Designing a minibinder for a predicted transcriptional regulator from Corynebacterium glutamicum

The surface this binder covers is mostly helical. The target, a predicted transcriptional regulator from Corynebacterium glutamicum, displays aromatic and aliphatic side chains among the charged residues of its N-terminal helices, and offers a small basic patch further along the chain.

Target sequence: MSLKSFSSLAQSEKSTWSKEAKQDYEDASALITQELASRKALGQKLVKARKQRGVTQVQLAEASGVQQAEISKIERGLANPTFSTLESLASHLGLQFTFTESAA

The binder has 82 residues and meets this surface with three helices.

Starting design: SKEEADTTEFLKLAYLDARHGRKLIRRAKSLEKKERIRDKTFAKLDTLLSGLKEVVGSKDMIEQAEKAARRHKRSLRKAAAQ

Folding the sequences together gives this model.
């Protein structure tokens, strides 16, 4: 079958769902969207720090021991790297991880 | 982009299908039924991934989708083995 868009396939799948399944999808959608946004935001911070230092992805790869292709995916939010990987990249870019408490 | 939106939709649907499959597996009373639900859920994931590959050309986005599908399949195998 030739698809014009993935959304047509997605809608076909959803049309068979119960009301509960549609609600579960919306809950899952929020979680996935938040995770992907967080990955993109982290990646953008790494790009900014790397460019401010005038360092290429290849040079960062050589310094950090992380493969250049993986750095590229991390910077675009397409990877789920380990903390060890992130720490290695951050340390070579003059960054430190910190936590800020949420206002609850 | 349209490729990013399609890939994100895949990630959401795959997560939901896998979650629902695990719920059904946990409620199943026999190993045979658990295995049937697992395999049916695998087929749903394969259909979604094949559909995504028809419209997304980015190798990195397809790799992202494939890794997610493999993680879901691994989780389903674990559920069915209990």
């Amino acid at each position: 079958m030739s698809l014009k868009s993935f959304s047509s396939l997605a809608q076909s799948e959803k049309s068979t769902w119960s009301k509960e399944a549609k609600q579960d999808y919306e809950d899952a959608s929020a979680l996935i969207t938040q995770e992907l946004a967080s990955r993109k935001a982290l990646g953008q911070k790494l790009v900014k720090a790397r460019k401010q230092r005038g360092v290429t992805q290849v040079q960062l790869a050589e310094a950090s021991g992380v493969q250049q292709a993986e750095i590229s995916k991390i910077e675009r939010g397409l990877a789920n790297p380990t903390f060890s990987t992130l720490e290695s990249l951050a340390s070579h870019l003059g960054l430190q991880f910190t936590f800020t408490e949420s206002a609850a | 982009s349209k490729e990013e939106a399609d890939t994100t939709e895949f990630l959401k649907l795959a997560y939901l299908d896998a979650r629902h499959g695990r719920k059904l597996i946990r409620r199943a009373k026999s190993l045979e039924k658990k295995e049937r639900i697992r395999d049916k859920t695998f087929a749903k994931l394969d259909t979604l991934l094949s559909g995504l590959k028809e419209v997304v050309g980015s190798k990195d986005m397809i790799e992202q989708a494939e890794k997610a599908a493999r993680r879901h399949k691994r989780s389903l195998r674990k559920a069915a083995a209990q």

Every structure and outcome here comes from computation rather than experiment. Binder helix 1 runs along the target from Phe6 to Lys40, helix 2 lies near target Phe6 and Leu9, and helix 3 reaches target Lys73 and Arg76. Each mutant is made from the current lead and compared with it, beginning with the starting design.

What happens with K23R/G51S, in helices 1 and 2? Result: the mutant ranks about the same and is not kept. Both original residues only graze the target. Arg23 forms a salt bridge with target Asp24, and Ser51 hydrogen-bonds to the backbone of target Lys4 and Phe6. Losses elsewhere, including the contact of binder Leu13 with target Phe6, may offset these gains.

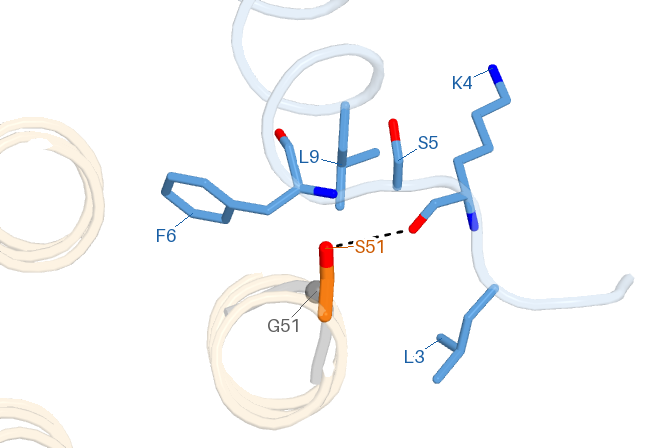
G51S near target Lys4, Phe6 and Leu9, with the old side chain in gray, the new one in orange and target residues in blue. The close-ups each come from a single predicted structure, whose polar contacts are dashed; some don't hold up in repeat predictions, and the text doesn't count them.

How does E54L fare in helix 2? Result: it ranks level with the current lead, which stays. Glu54 touches target Leu3 and hydrogen-bonds to its backbone, whereas leucine finds no lasting partner. This attachment near the target's chain end seems to contribute little.

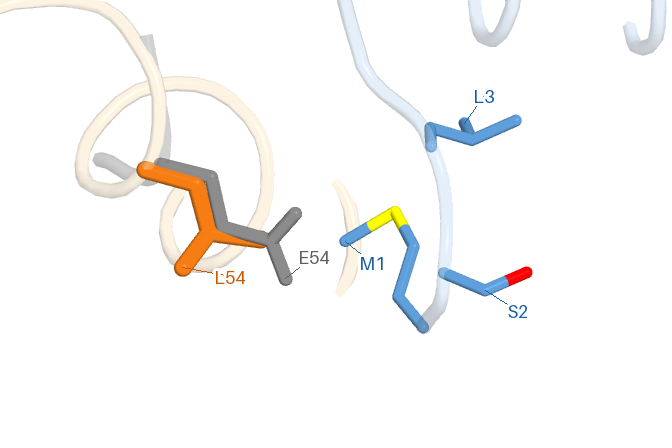
E54L beside target Met1, Ser2 and Leu3.

What about L13T, in helix 1? Result: it ranks worse. Leu13 nestles among target Phe6, Ala10, Lys14, Trp17 and Tyr25, and the shorter, more polar threonine retains only Ala10. Neighboring binder residues lose contacts too, though lost packing alone need not account for the drop.

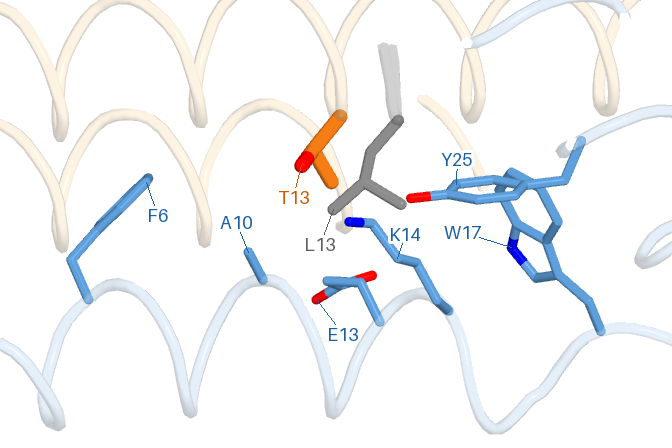
L13T among target Phe6, Ala10, Trp17 and Tyr25.

Where does L48E, in helix 2, rank? Result: far worse. Leu48 rests against target Leu9 and Glu13, while the mutant cannot be placed reliably on the target. Plausibly, glutamate suffers from bringing a negative charge beside both a hydrocarbon side chain and another acid.

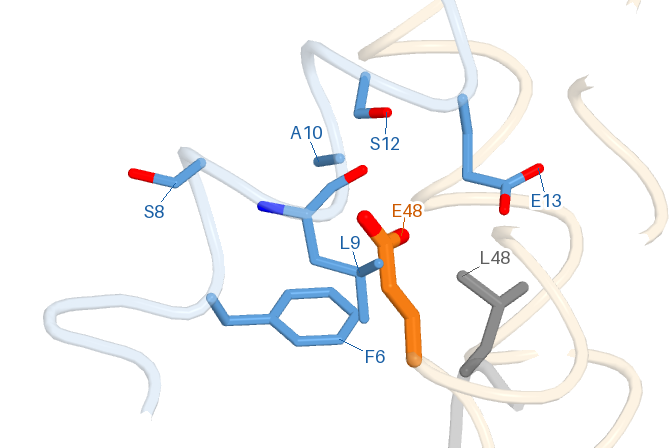
L48E, with the mutant overlaid on the earlier design's pose, near target Leu9 and Glu13.

What does S58D do in the loop before helix 3? Result: it ranks better and becomes the current lead. Ser58 has no stable partner, but aspartate forms a salt bridge with target Arg76, and binder Glu63 settles against target Lys73. An added acid appears to suit this basic patch.

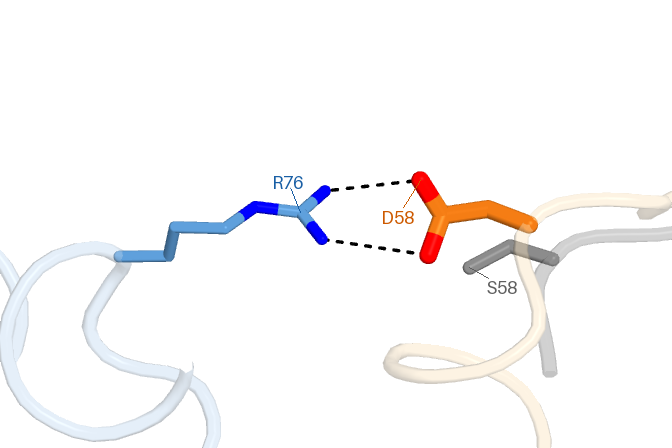
S58D beside target Arg76.

How about L13E/L52I, in helices 1 and 2? Result: the ranking hardly moves, and neither mutation is kept. Binder Glu13 only brushes target Ala10 and Tyr25, and Ile52 loses the contact that leucine makes with target Phe6. The contacts do not explain why this pair is tolerated when L13T is not.

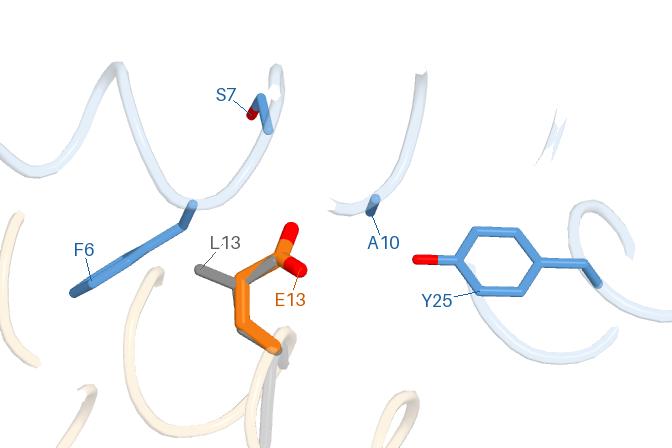
L13E, with the old binder overlaid on the new pose, near target Phe6, Ala10 and Tyr25.

What comes of D17E, in helix 1? Result: it ranks about the same, so Asp17 stays. The longer side chain gains a hydrogen bond to target Trp17 but still holds a negative charge near target Glu13, so any repulsion probably persists.

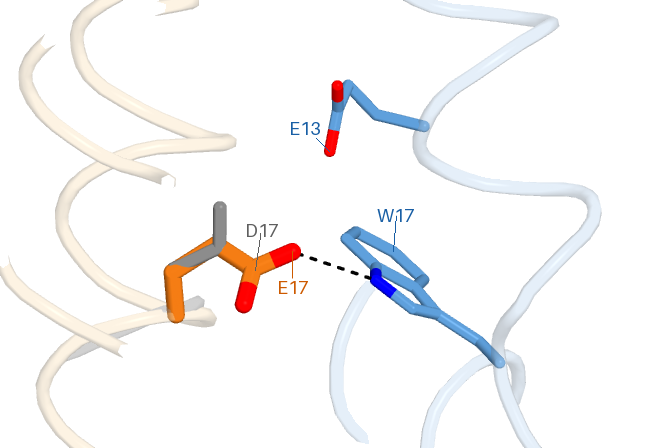
D17E near target Glu13 and Trp17.

How does K12Y compare, in the same helix? Result: it underperforms in silico. Lys12 lies along target Tyr25, Ser29 and Ile32 and hydrogen-bonds to Ser29 and Thr33. Tyrosine keeps the packing and the Thr33 bond but loses the bond to Ser29. A rigid ring may fit these polar groups less well than a flexible chain.

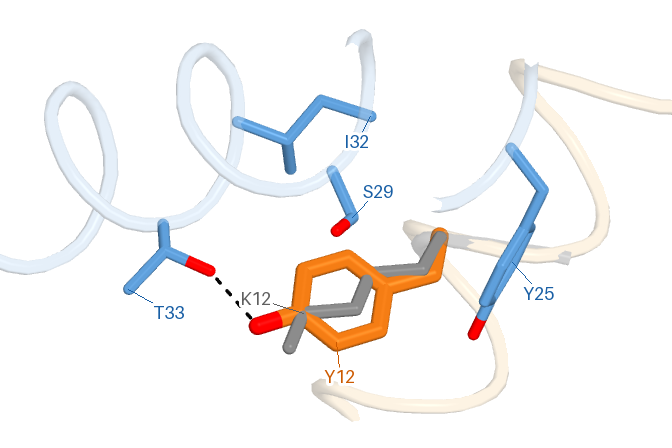
K12Y against target Tyr25, Ser29, Ile32 and Thr33.

What follows from K44G, in helix 2? Result: no real change in rank, and the current lead stands. Lys44 only skims target Glu13 in this design, so removing its side chain takes little from the interface.

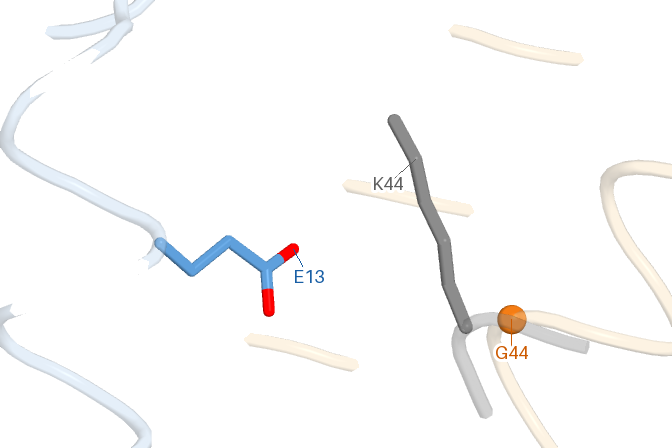
K44G near target Glu13.

Back in the loop, what does D58W do? Result: the mutant ranks worse. Tryptophan leans on target Arg76 but cannot form the salt bridge, and binder Glu63 loses its packing with target Lys73. With both serine and tryptophan ranking below aspartate, charge seems to matter more here than bulk.

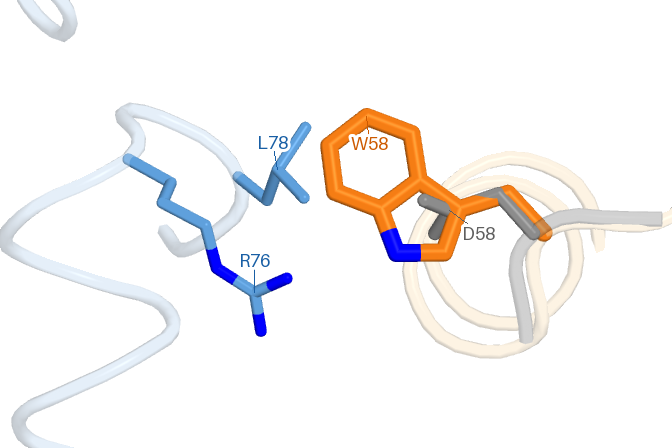
D58W beside target Arg76 and Leu78.

What of the adjacent pair L16A/D17Y, in helix 1? Result: it outperforms the current lead in silico, and both mutations carry forward. Leu16 touches target Trp17, Asp24 and Tyr25, while alanine keeps only Tyr25. Tyr17 replaces an acid near target Glu13 with a hydrogen bond to it, and both touches and hydrogen-bonds to target Trp17. Further along, binder Arg19 pairs with target Asp27, and binder His20 meets target Glu20 and Ala21. Relief of repulsion and a closer fit of the helix may both help, but neither mutation is tested alone.

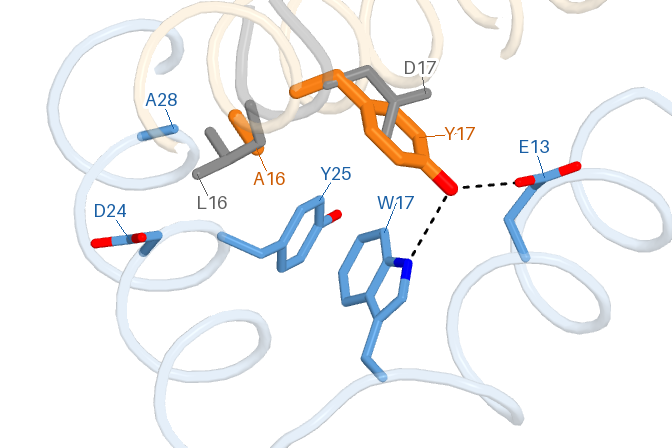
L16A/D17Y among target Glu13, Trp17, Asp24 and Tyr25.

How does D60E fare in helix 3? Result: it ranks level and is set aside. Either acid touches target Lys73 and forms a salt bridge with Arg76. Glutamate's additional hydrogen bond to target Ser72 brings no evident benefit.

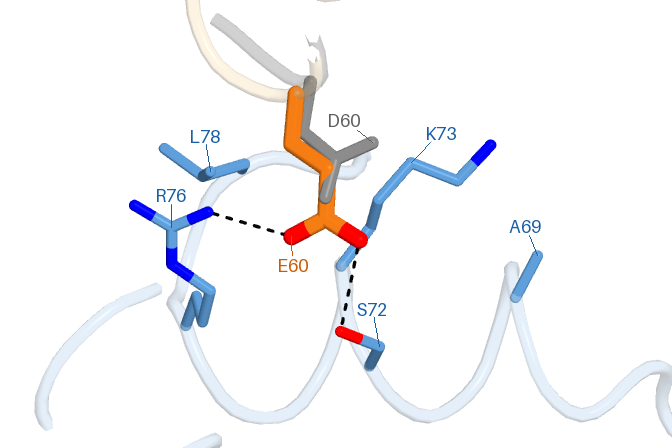
D60E near target Ser72, Lys73 and Arg76.

And K12Q, in helix 1? Result: about the same rank, so lysine stays. Glutamine preserves the packing against target Tyr25, Ser29 and Ile32 and hydrogen-bonds to Tyr25, Ser29 and Thr33. Taken with K12Y, this suggests that a flexible polar chain reaching target Ser29 matters more than a positive charge.

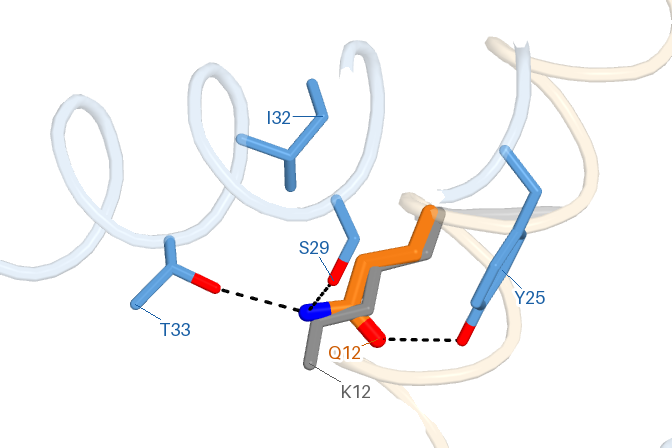
K12Q against target Tyr25, Ser29, Ile32 and Thr33.

What does D6A change, early in helix 1? Result: the rank holds steady, and the mutation is not kept. Alanine touches target Phe6 as aspartate does, so the carboxylate appears dispensable.

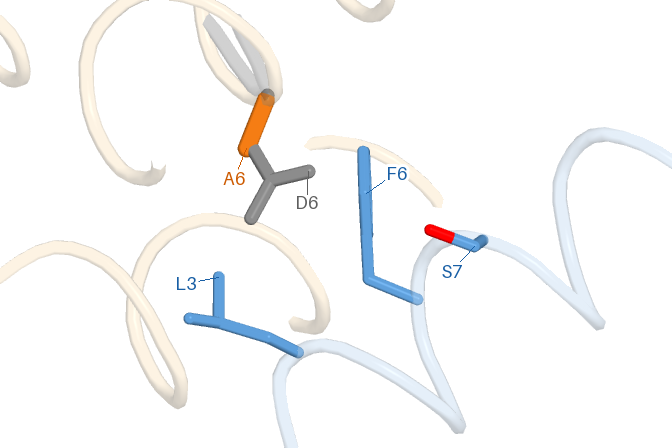
D6A near target Leu3, Phe6 and Ser7.

Where does K44S/L52M land, in helix 2? Result: alongside the current lead, which remains. Lys44 by now forms a salt bridge with target Glu13, which serine gives up, while methionine takes over leucine's contact with target Phe6. That bridge seems optional, at least in this pairing.

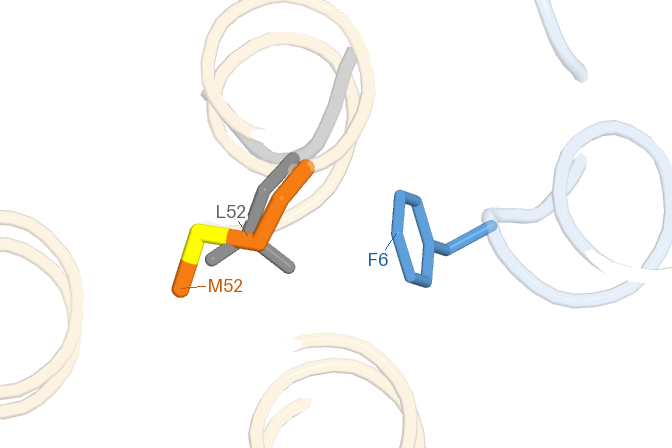
L52M beside target Phe6.

What happens with E9A, in helix 1? Result: it ranks much the same and is not adopted. Alanine still touches target Phe6 but loses glutamate's contact with Ala10, salt bridge with Lys14 and hydrogen bond to Tyr25. Such polar links may barely repay the cost of displacing water.

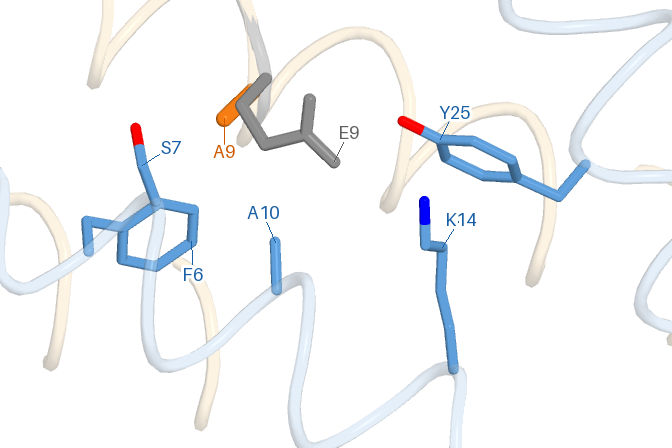
E9A among target Phe6, Ala10, Lys14 and Tyr25.

How does the nearby L11V compare? Result: it underperforms in silico. Leu11 reaches target Leu36, whereas valine touches Ile32 instead. Binder Tyr15 also loses target Leu31, and binder Arg19 its salt bridge with target Asp24. Valine's shorter reach and lower helix propensity could both contribute.

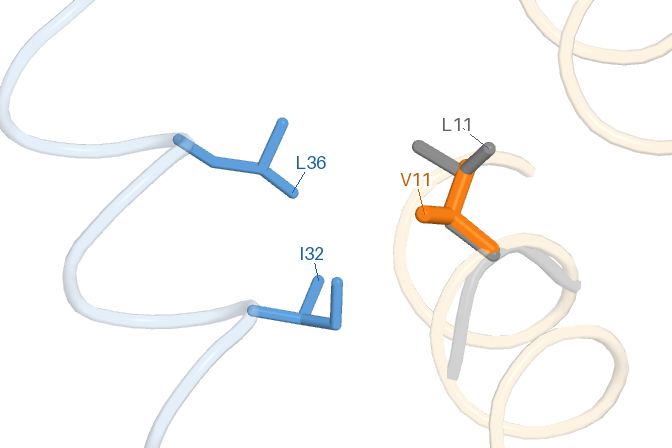
L11V beside target Ile32 and Leu36.

What does K23R do on its own? Result: the ranking is essentially unchanged, and Lys23 stays. Lysine now pairs with target Asp24, and arginine extends the pairing to target Glu20. Either base seems adequate for these acids.

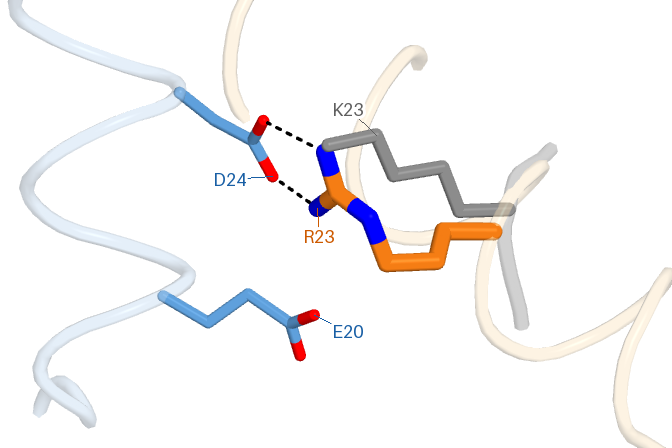
K23R near target Glu20 and Asp24.

How about Y15L, in helix 1? Result: it ranks better and becomes the current lead. Leucine touches target Ala28, Leu31 and Ile32 just as tyrosine does. Binder Leu11 gains a contact with target Ile32, while binder Arg19 loses its salt bridges to target Asp24 and Asp27. A compact aliphatic side chain may fit this nonpolar patch more comfortably, though the contacts do not settle the reason.

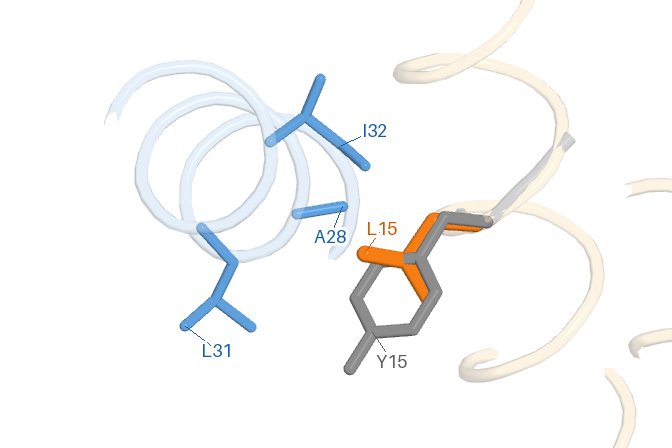
Y15L against target Ala28, Leu31 and Ile32.

The best design overall carries Y15L/L16A/D17Y/S58D. It ranks far better than the start, and its interface is predicted with confidence.

Final design: SKEEADTTEFLKLALAYARHGRKLIRRAKSLEKKERIRDKTFAKLDTLLSGLKEVVGDKDMIEQAEKAARRHKRSLRKAAAQ

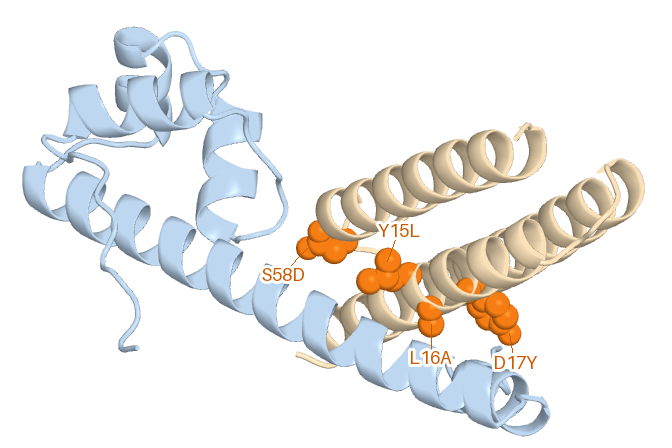
The final complex, with the target in pale blue, the binder in pale orange and side chains that differ from the start as orange spheres.

What, then, does this target want from a binder? The predictions favor leucines at binder positions 11 and 15, covering target Ala28, Leu31, Ile32 and Leu36, and at position 48, against target Leu9. Binder Leu13 fits among the target's aromatic rings, though the evidence that it is required is mixed. Around this core, the predictions favor lysine or glutamine at position 12, Ala16 together with Tyr17 near target Glu13 and Trp17, and aspartate at position 58 facing target Arg76.

They disfavor glutamate at binder position 48 most strongly, and also valine at 11, tyrosine at 12, threonine at 13 and tryptophan at 58. Positions 6, 9, 23, 44, 51, 52, 54 and 60 tolerate the mutations tried, and an extra hydrogen bond or salt bridge there is no assurance of stronger predicted binding.